Scientist: The target is a PIN domain-containing protein from the TACK group: MKRRVYVNKRKFRVLLDTSFILPFLGFKTDEVVMKTLPKLRNYDLYYSDLSLLEALWKIVKVIKREDLGIVVEGLKLIKRDLSLLDIDERAVEVALTLYICGHKDLIDNLLYGIAVSKNTKFLTVDKTLKDFVKEQGYVDVFIHPEELE

The starting minibinder is: NFFAELFGDDDDDGGLSAEEIEELDEEFEEFLREHADESANDPAVRRRRLENGLDPRYAYFFLFMMRRLARRQ

Modelled complex:
């Protein structure tokens, strides 16, 4: 009964970290991520070319010619069903500040910076960056798989 | 049985009943048949993919879920 009260609208905007991009390209990742995939249909989903690049760097270590069709079809799906967010000057400023302050994962810093700049949630399984940004006084835009419906 | 393996013996079943999981597996198997990957006929290809965590089912899984959702609307 309570579900009928809610119009089935997309709940909010979510930027996906790399772990959530890999399955679209055919690559198994953590079970928590895999179980989250059905829930993603309820949200307005975004991706960054940074996550694609990071995923491709992992993929090139094992990819063969006969696998290319799988990855290409996955990319078509990403471009059809997800929306691209670009890096901007605010994202870079946030990311470099976090790096200078001690968080040495520049790609994750940039993804966080994009989420801040574009007013999205940032979906990740990694809670370490969340703790770090809170210590530095930055806004908590994180959402974790257990918080999705 | 992709959905059964993912959700079967776990408390976090994404809100899916055992009957829903069975229906999803039947529909997904038919969907995968339509997207057959002939390279997977080679046992060496299947073995290498398994060792490296590559499974075409993951790439098609979200497409399947989105198409199923869209048809209900």
């Amino acid at each position: 009964m309570k579900r009928r009260v809610y119009v089935n609208k997309r709940k909010f905007r979510v930027l996906l970290d790399t772990s959530f991009i890999l399955p679209f390209l055919g690559f198994k990742t953590d079970e928590v991520v895999m179980k989250t995939l059905p829930k993603l249909r309820n949200y307005d989903l975004y991706y960054s070319d940074l996550s694609l690049l990071e995923a491709l760097w992992k993929i090139v270590k094992v990819i063969k010619r006969e696998d290319l069709g799988i990855v290409v079809e996955g990319l078509k799906l990403i471009k059809r069903d997800l929306s691209l967010l670009d890096i901007d000057e605010r994202a870079v400023e946030v990311a470099l500040t976090l790096y200078i302050c001690g968080h040495k994962d520049l790609i994750d810093n940039l993804l966080y910076g994009i989420a801040v700049s574009k007013n999205t949630k940032f979906l990740t399984v990694d809670k370490t960056l969340k703790d770090f940004v809170k210590e530095q006084g930055y806004v908590d835009v994180f959402i974790h798989p257990e918080e999705l419906e | 049985n992709f959905f059964a393996e993912l959700f079967g013996d776990d408390d976090d079943d994404g809100g899916l009943s055992a009957e829903e999981i069975e229906e999803l597996d039947e529909e997904f198997e038919e969907f995968l048949r339509e997207h057959a990957d002939e390279s997977a006929n080679d046992p060496a290809v299947r073995r290498r993919r398994l060792e490296n965590g590559l499974d075409p089912r993951y790439a098609y899984f979200f497409l399947f879920m989105m198409r199923r959702l869209a048809r209900r609307q």

Colleague: The structures and effects discussed here all come from computer prediction, and none is measured.

Scientist: The first step is L to I at position 63, in the binder's fourth helix, where leucine rests on target L77. Does that push the predicted affinity up or down?

Colleague: Neither direction, it seems, so the starting design remains the running best. Isoleucine also rests on L77, and one hydrophobic side chain apparently substitutes for the other.

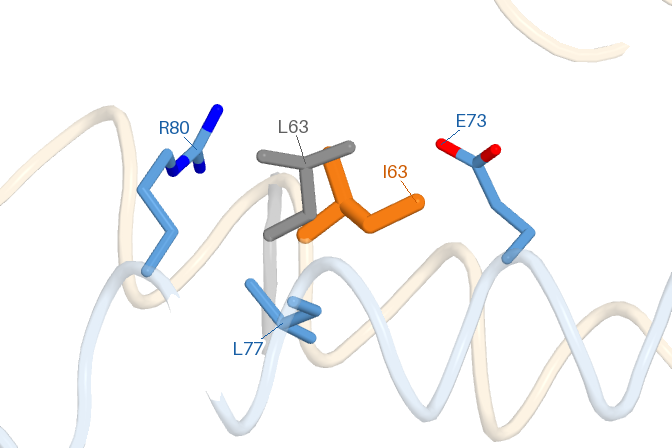
L to I at binder position 63 near target E73, L77 and R80, with the old side chain gray, the new one orange and target residues blue. Dashes in these pictures mark polar contacts in a single prediction; a bond that most other predictions lack is treated as absent in the text.

Scientist: Valine in the binder's third helix touches target E66. Does V to D at position 45 weaken or strengthen the modelled association?

Colleague: It weakens it, and the mutation is dropped. The variant's placement is too uncertain to read contacts from, but an aspartate beside E66 would plausibly be repelled.

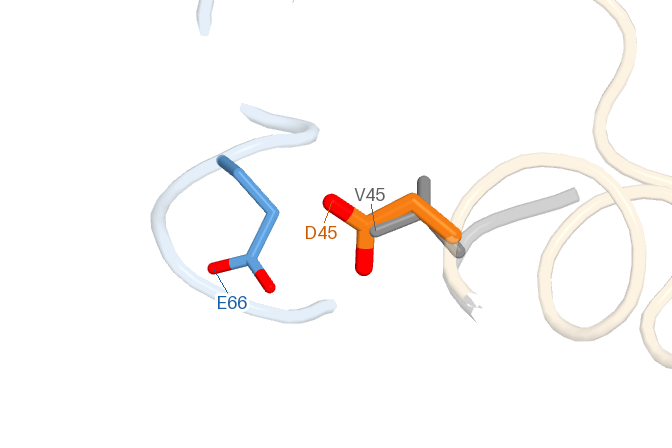
V to D at binder position 45, with target E66.

Scientist: Binder L54, in the loop before the fourth helix, lies against target G26, F27, D67 and I70. With L to K at position 54, is predicted binding tighter than in the running best?

Colleague: No, it is expected to be far weaker, so leucine stays. No reliable pose emerges. Probably a charged group is poorly suited to the hydrophobic surface of F27 and I70, even with D67 nearby.

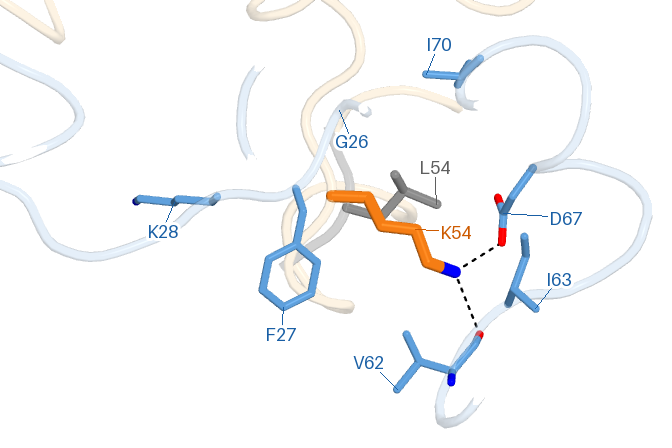
L to K at binder position 54, with target G26, F27, D67 and I70.

Scientist: In the third helix, binder R49 forms a salt bridge with target D67 and a hydrogen bond to the backbone of E66. Which way does R to N at position 49 move the affinity?

Colleague: Sharply down in the prediction, and arginine is retained. The variant has no dependable pose, but asparagine is short and neutral, so it presumably cannot replace those interactions.

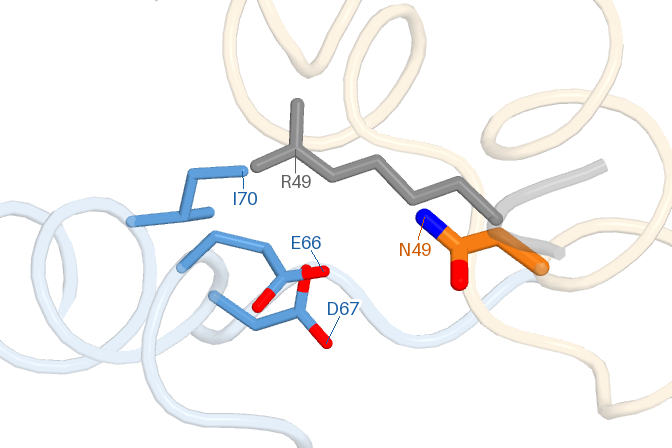
R to N at binder position 49, with target E66, D67 and I70.

Scientist: Binder A59, early in the fourth helix, makes a backbone hydrogen bond with the backbone of target P23. Does A to N at position 59 weaken or strengthen the association?

Colleague: It is predicted to do neither, so the running best stands. Asparagine hydrogen-bonds to the backbone of target F24 and I70, and binder Y60 picks up target E73. Those gains may only repay the cost of taking a polar amide out of water.

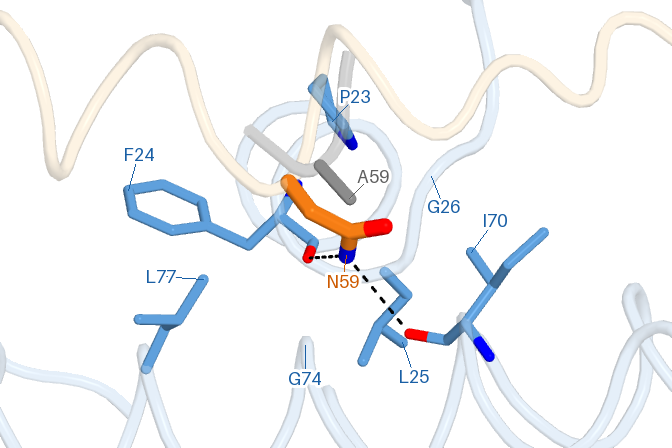
A to N at binder position 59, with target P23, F24 and I70.

Scientist: Back to the loop leucine against target G26, F27, D67 and I70. Does L to E at position 54 give tighter binding?

Colleague: No, modelled binding is much weaker, again without a trustworthy pose, and we keep leucine. Target D67 could repel glutamate, but since both charges do badly, losing hydrophobic contact is the likelier common cause.

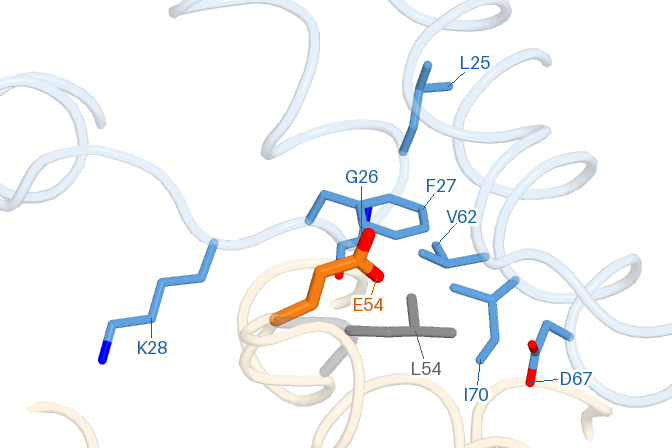
L to E at binder position 54, laid onto the earlier design's pose, with target F27, D67 and I70.

Scientist: What about A to V at position 59, replacing the alanine whose backbone bonds to target P23? Does affinity go up or down?

Colleague: Up, by the prediction, and this becomes the running best. Valine nestles against target L25, E73 and G74. Binder L6 also gains target P38, while binder D10 loses its salt bridge to target K35. Valine likely fills space that alanine leaves open, without asparagine's polar cost.

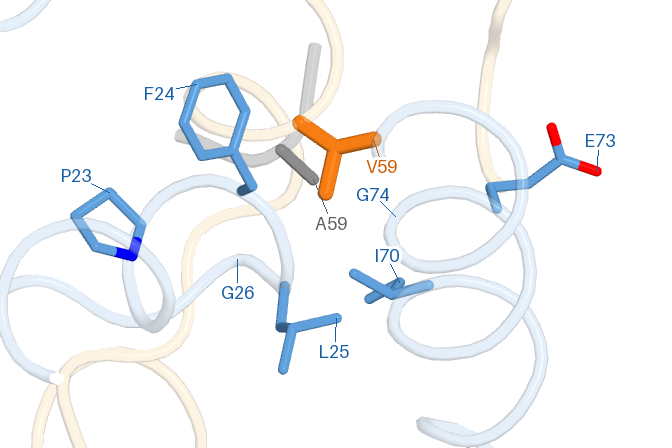
A to V at binder position 59, with target L25, E73 and G74.

Scientist: Binder N52, at the end of the third helix, touches target V62. Does N to R at position 52 weaken or strengthen the association?

Colleague: It weakens the computed association and is set aside. Arginine bonds to the backbone of target V62, touches V62 and K64, and forms salt bridges with E66 and D67. But binder R48 loses its hold on K64 and D67, suggesting that the arginines compete for partners.

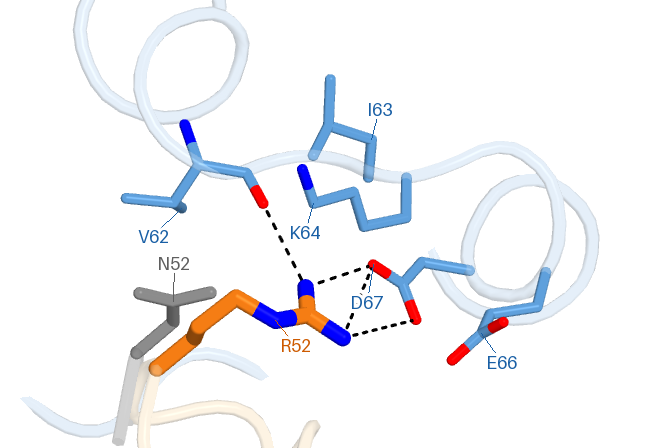
N to R at binder position 52, with target V62, K64, E66 and D67.

Scientist: Take L to I at position 54, where leucine meets target G26, F27, D67 and I70. Does that bind more tightly than the running best?

Colleague: No, predicted binding is essentially unchanged, so leucine remains. Isoleucine keeps only F27, while binder R48 gains a hydrogen bond to the backbone of target V62. Hydrophobic character seems to matter more here than exact shape.

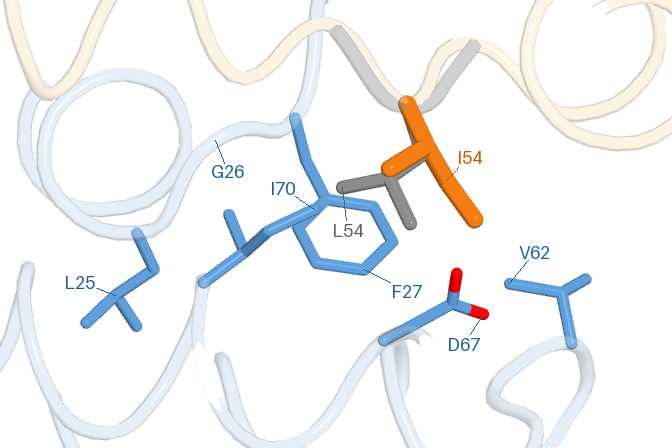
L to I at binder position 54, with target G26, F27, D67 and I70.

Scientist: Binder M66, in the fourth helix, leans on target R41. I'd welcome your opinion on whether M to F at position 66 pushes affinity up or down.

Colleague: Up by a large predicted margin, making this the new running best. The pose shifts, and phenylalanine contacts target F24, R41, L77 and D81. Binder F7 gains R41, while binder L6 leaves target M34 and P38. The broad, rigid ring probably fills this partly hydrophobic pocket better than methionine does.

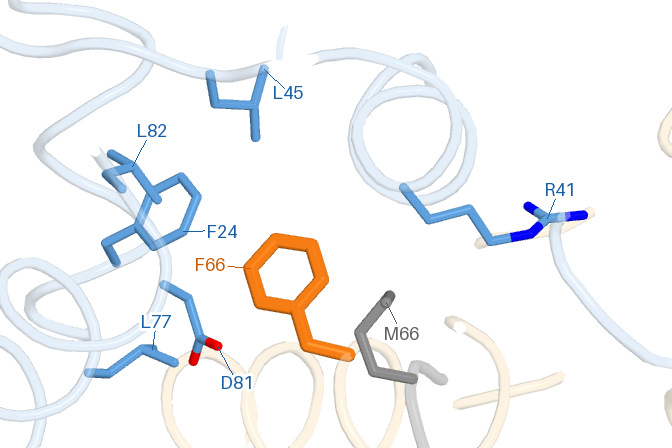
M to F at binder position 66, with target F24, R41, L77 and D81.

Scientist: In this design, binder N52 still touches target V62. Does N to R at position 52 now weaken or strengthen the association?

Colleague: The prediction is again that it weakens it, so asparagine stays. Arginine pairs with target E66 and D67, but binder R48 loses target K64 and E66, and binder V45 loses E66 too. The new salt bridges appear to come at the neighbours' expense.

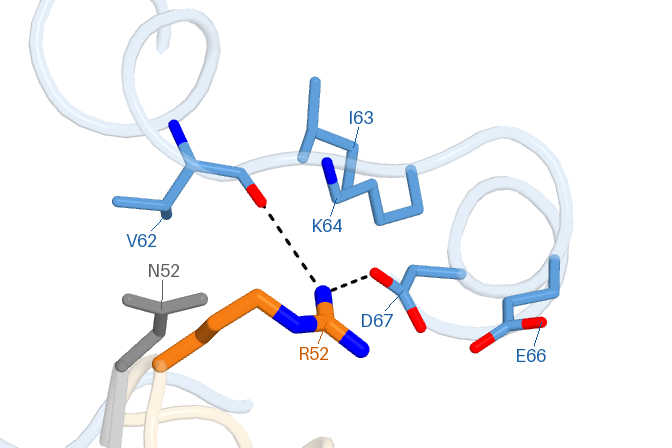
N to R at binder position 52, with target V62, K64, E66 and D67.

Scientist: Binder H35, in the second helix, has no lasting contact with the target. Does H to E at position 35 make binding tighter?

Colleague: No, it is predicted to be far weaker, and histidine is kept. Glutamate makes no steady contact either, yet binder F7, F62 and M65 lose target R41, L40 and P38, respectively. The effect looks indirect, and the contacts leave its cause unexplained.

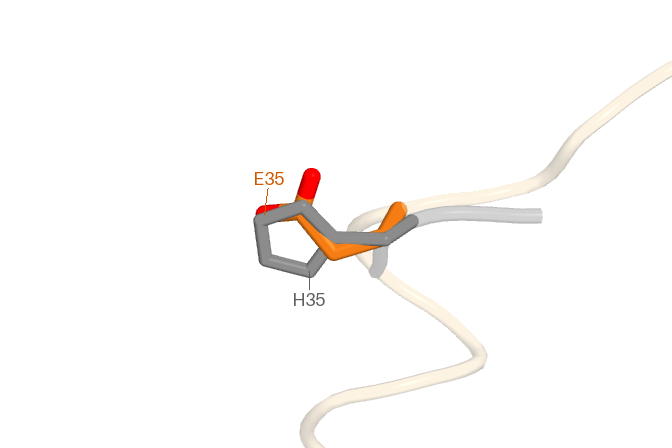
H to E at binder position 35, with no target residue close enough to draw.

Scientist: Binder S39, in a loop, just grazes target E66. Does S to D at position 39 raise or lower affinity?

Colleague: It lowers the expected affinity greatly and is discarded. Aspartate sits against E66, while binder F7 and F62 lose target R41 and L40. Repulsion between the acids is a plausible cause.

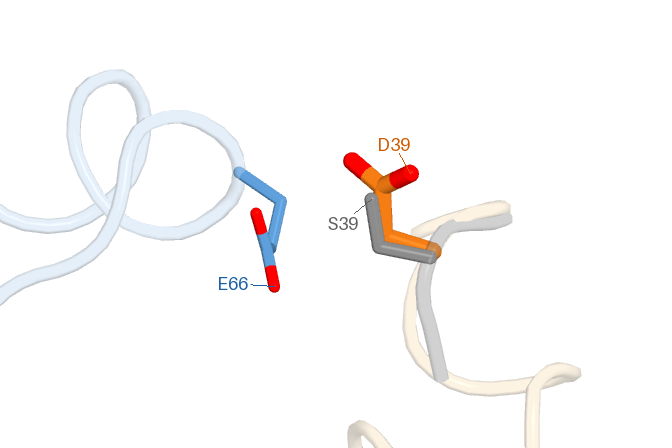
S to D at binder position 39, with target E66.

Scientist: In the loop after the first helix, the backbone of binder G14 hydrogen-bonds to target R41. Does G to F at position 14 weaken or strengthen the association?

Colleague: It weakens it in the model, so glycine stays. Phenylalanine touches target P38, but the bond to R41 is gone, and binder F61 and F62 lose target L37 and L40. The loop may need glycine's flexibility.

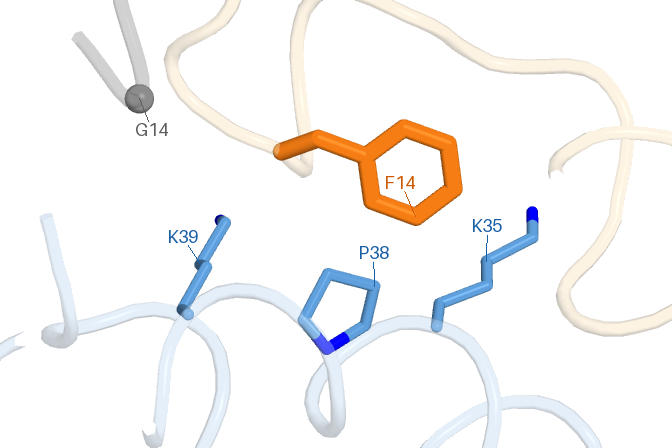
G to F at binder position 14, with the old binder laid onto the new pose, near target K35, P38 and K39.

Scientist: Binder L54 still lies on target G26, F27, D67 and I70. In the current design, does L to I at position 54 bind more tightly?

Colleague: No, computed binding is about the same, and the running best is unchanged. As before, isoleucine holds only F27 and binder R48 gains the backbone of target V62, which may offset the lost packing.

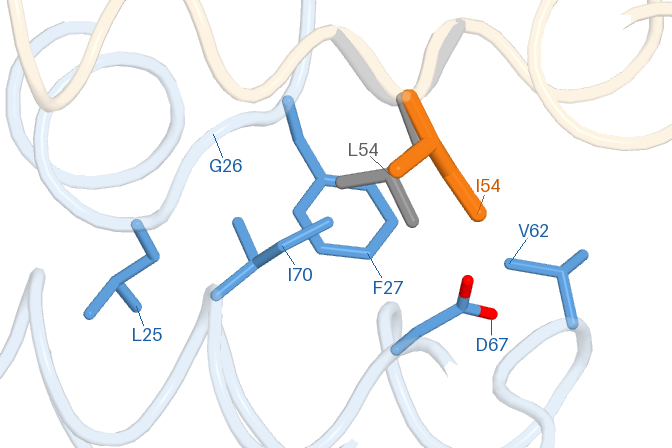
L to I at binder position 54, with target F27, V62, D67 and I70.

Scientist: Next door, binder G53 shares a backbone hydrogen bond with target K28. Does G to K at position 53 send affinity up or down?

Colleague: Down, according to the prediction, so it is not adopted. That bond survives, but binder Y58, F62 and M65 lose target G26, L40 and P38. Lysine may strain a turn suited to glycine, or bring unwelcome positive charge near K28.

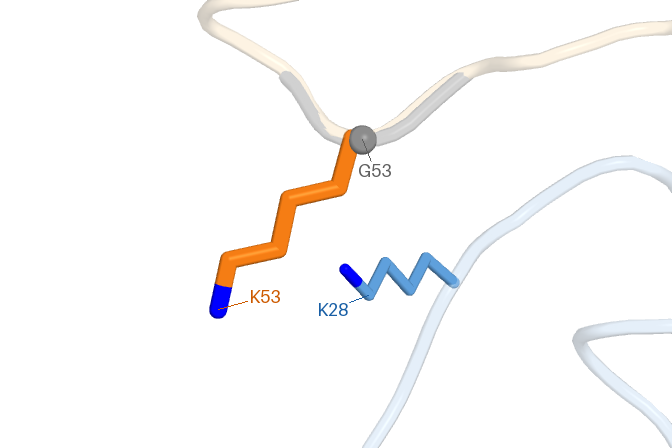
G to K at binder position 53, with target K28.

Scientist: Binder L63 now only brushes target L77. Does L to I at position 63 weaken or strengthen the association here?

Colleague: It strengthens the predicted association and becomes the running best. Isoleucine settles onto L77, and toward the binder's C-terminus, R68, L69 and R71 gain contacts with target R4, Y6 and R10, respectively. This swap is neutral in the starting design, so its value probably depends on the pose that comes with binder F66.

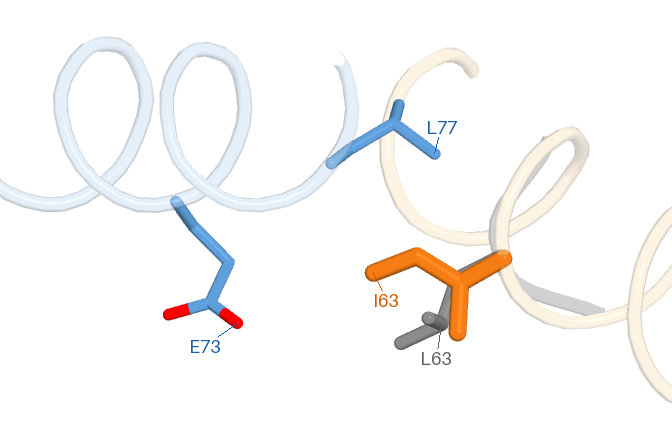
L to I at binder position 63, with target E73 and L77.

Scientist: Binder R49 still bonds to the backbone of target E66 and pairs with D67. Does R to K at position 49 bind more tightly than the running best?

Colleague: No, modelled binding is far weaker, so arginine remains. The pose moves, and lysine hardly reaches D67. With asparagine also doing badly, the site seems to need arginine's reach and multiple hydrogen-bond donors, beyond positive charge alone.

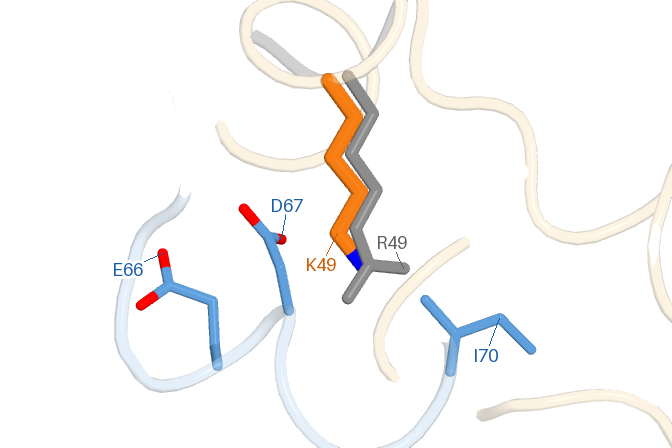
R to K at binder position 49, with target E66, D67 and I70.

Scientist: Binder F66 sits among target F24, R41, L45, L77 and D81. Does F to N at position 66 push affinity up or down?

Colleague: Steeply down in the prediction, and phenylalanine stays. Asparagine hydrogen-bonds to D81 but gives up the ring's packing. The order of phenylalanine, methionine, then asparagine suggests that this pocket rewards hydrophobic bulk.

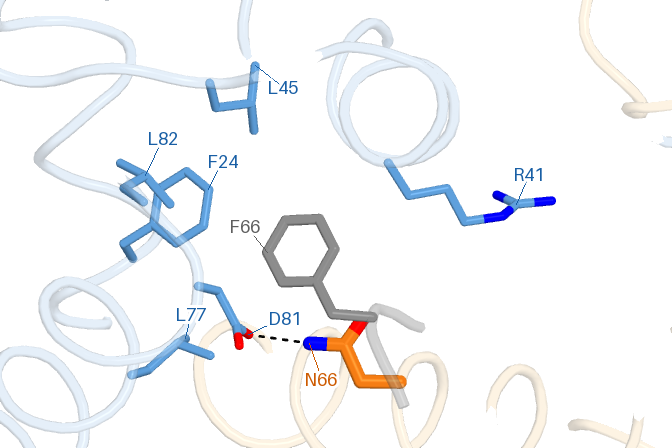
F to N at binder position 66, with target F24, R41, L45, L77 and D81.

Scientist: Which design is best overall?

Colleague: The one carrying A to V at position 59, M to F at position 66 and L to I at position 63. It is predicted to bind far better than the start, with a confidently modelled interface. Its sequence is: NFFAELFGDDDDDGGLSAEEIEELDEEFEEFLREHADESANDPAVRRRRLENGLDPRYVYFFIFMFRRLARRQ

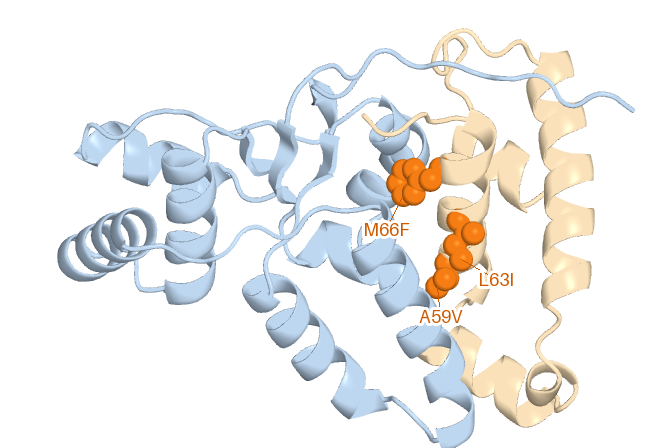
The final complex, with the target pale blue, the binder pale orange and side chains that differ from the start as orange spheres.

Scientist: What does this target want from a binder?

Colleague: The predictions favor a hydrophobic face on the binder's fourth helix: an aromatic ring at 66 beside target F24, R41 and L77, valine at 59 against target L25 and G74, and, with those in place, isoleucine at 63 on L77. Binder Y58, F61 and F62 complete that face, though no step varies them. The predictions also favor leucine or isoleucine at 54 on target F27, and specifically arginine at 49 for target E66 and D67.

They disfavor charge at binder position 54, a small polar residue at 66, acids at 39 or 45 beside target E66, and an arginine at 52 crowding binder R48. They favor leaving the binder's loop glycines at 14 and 53 alone, along with H35, even though it makes no steady contact with the target.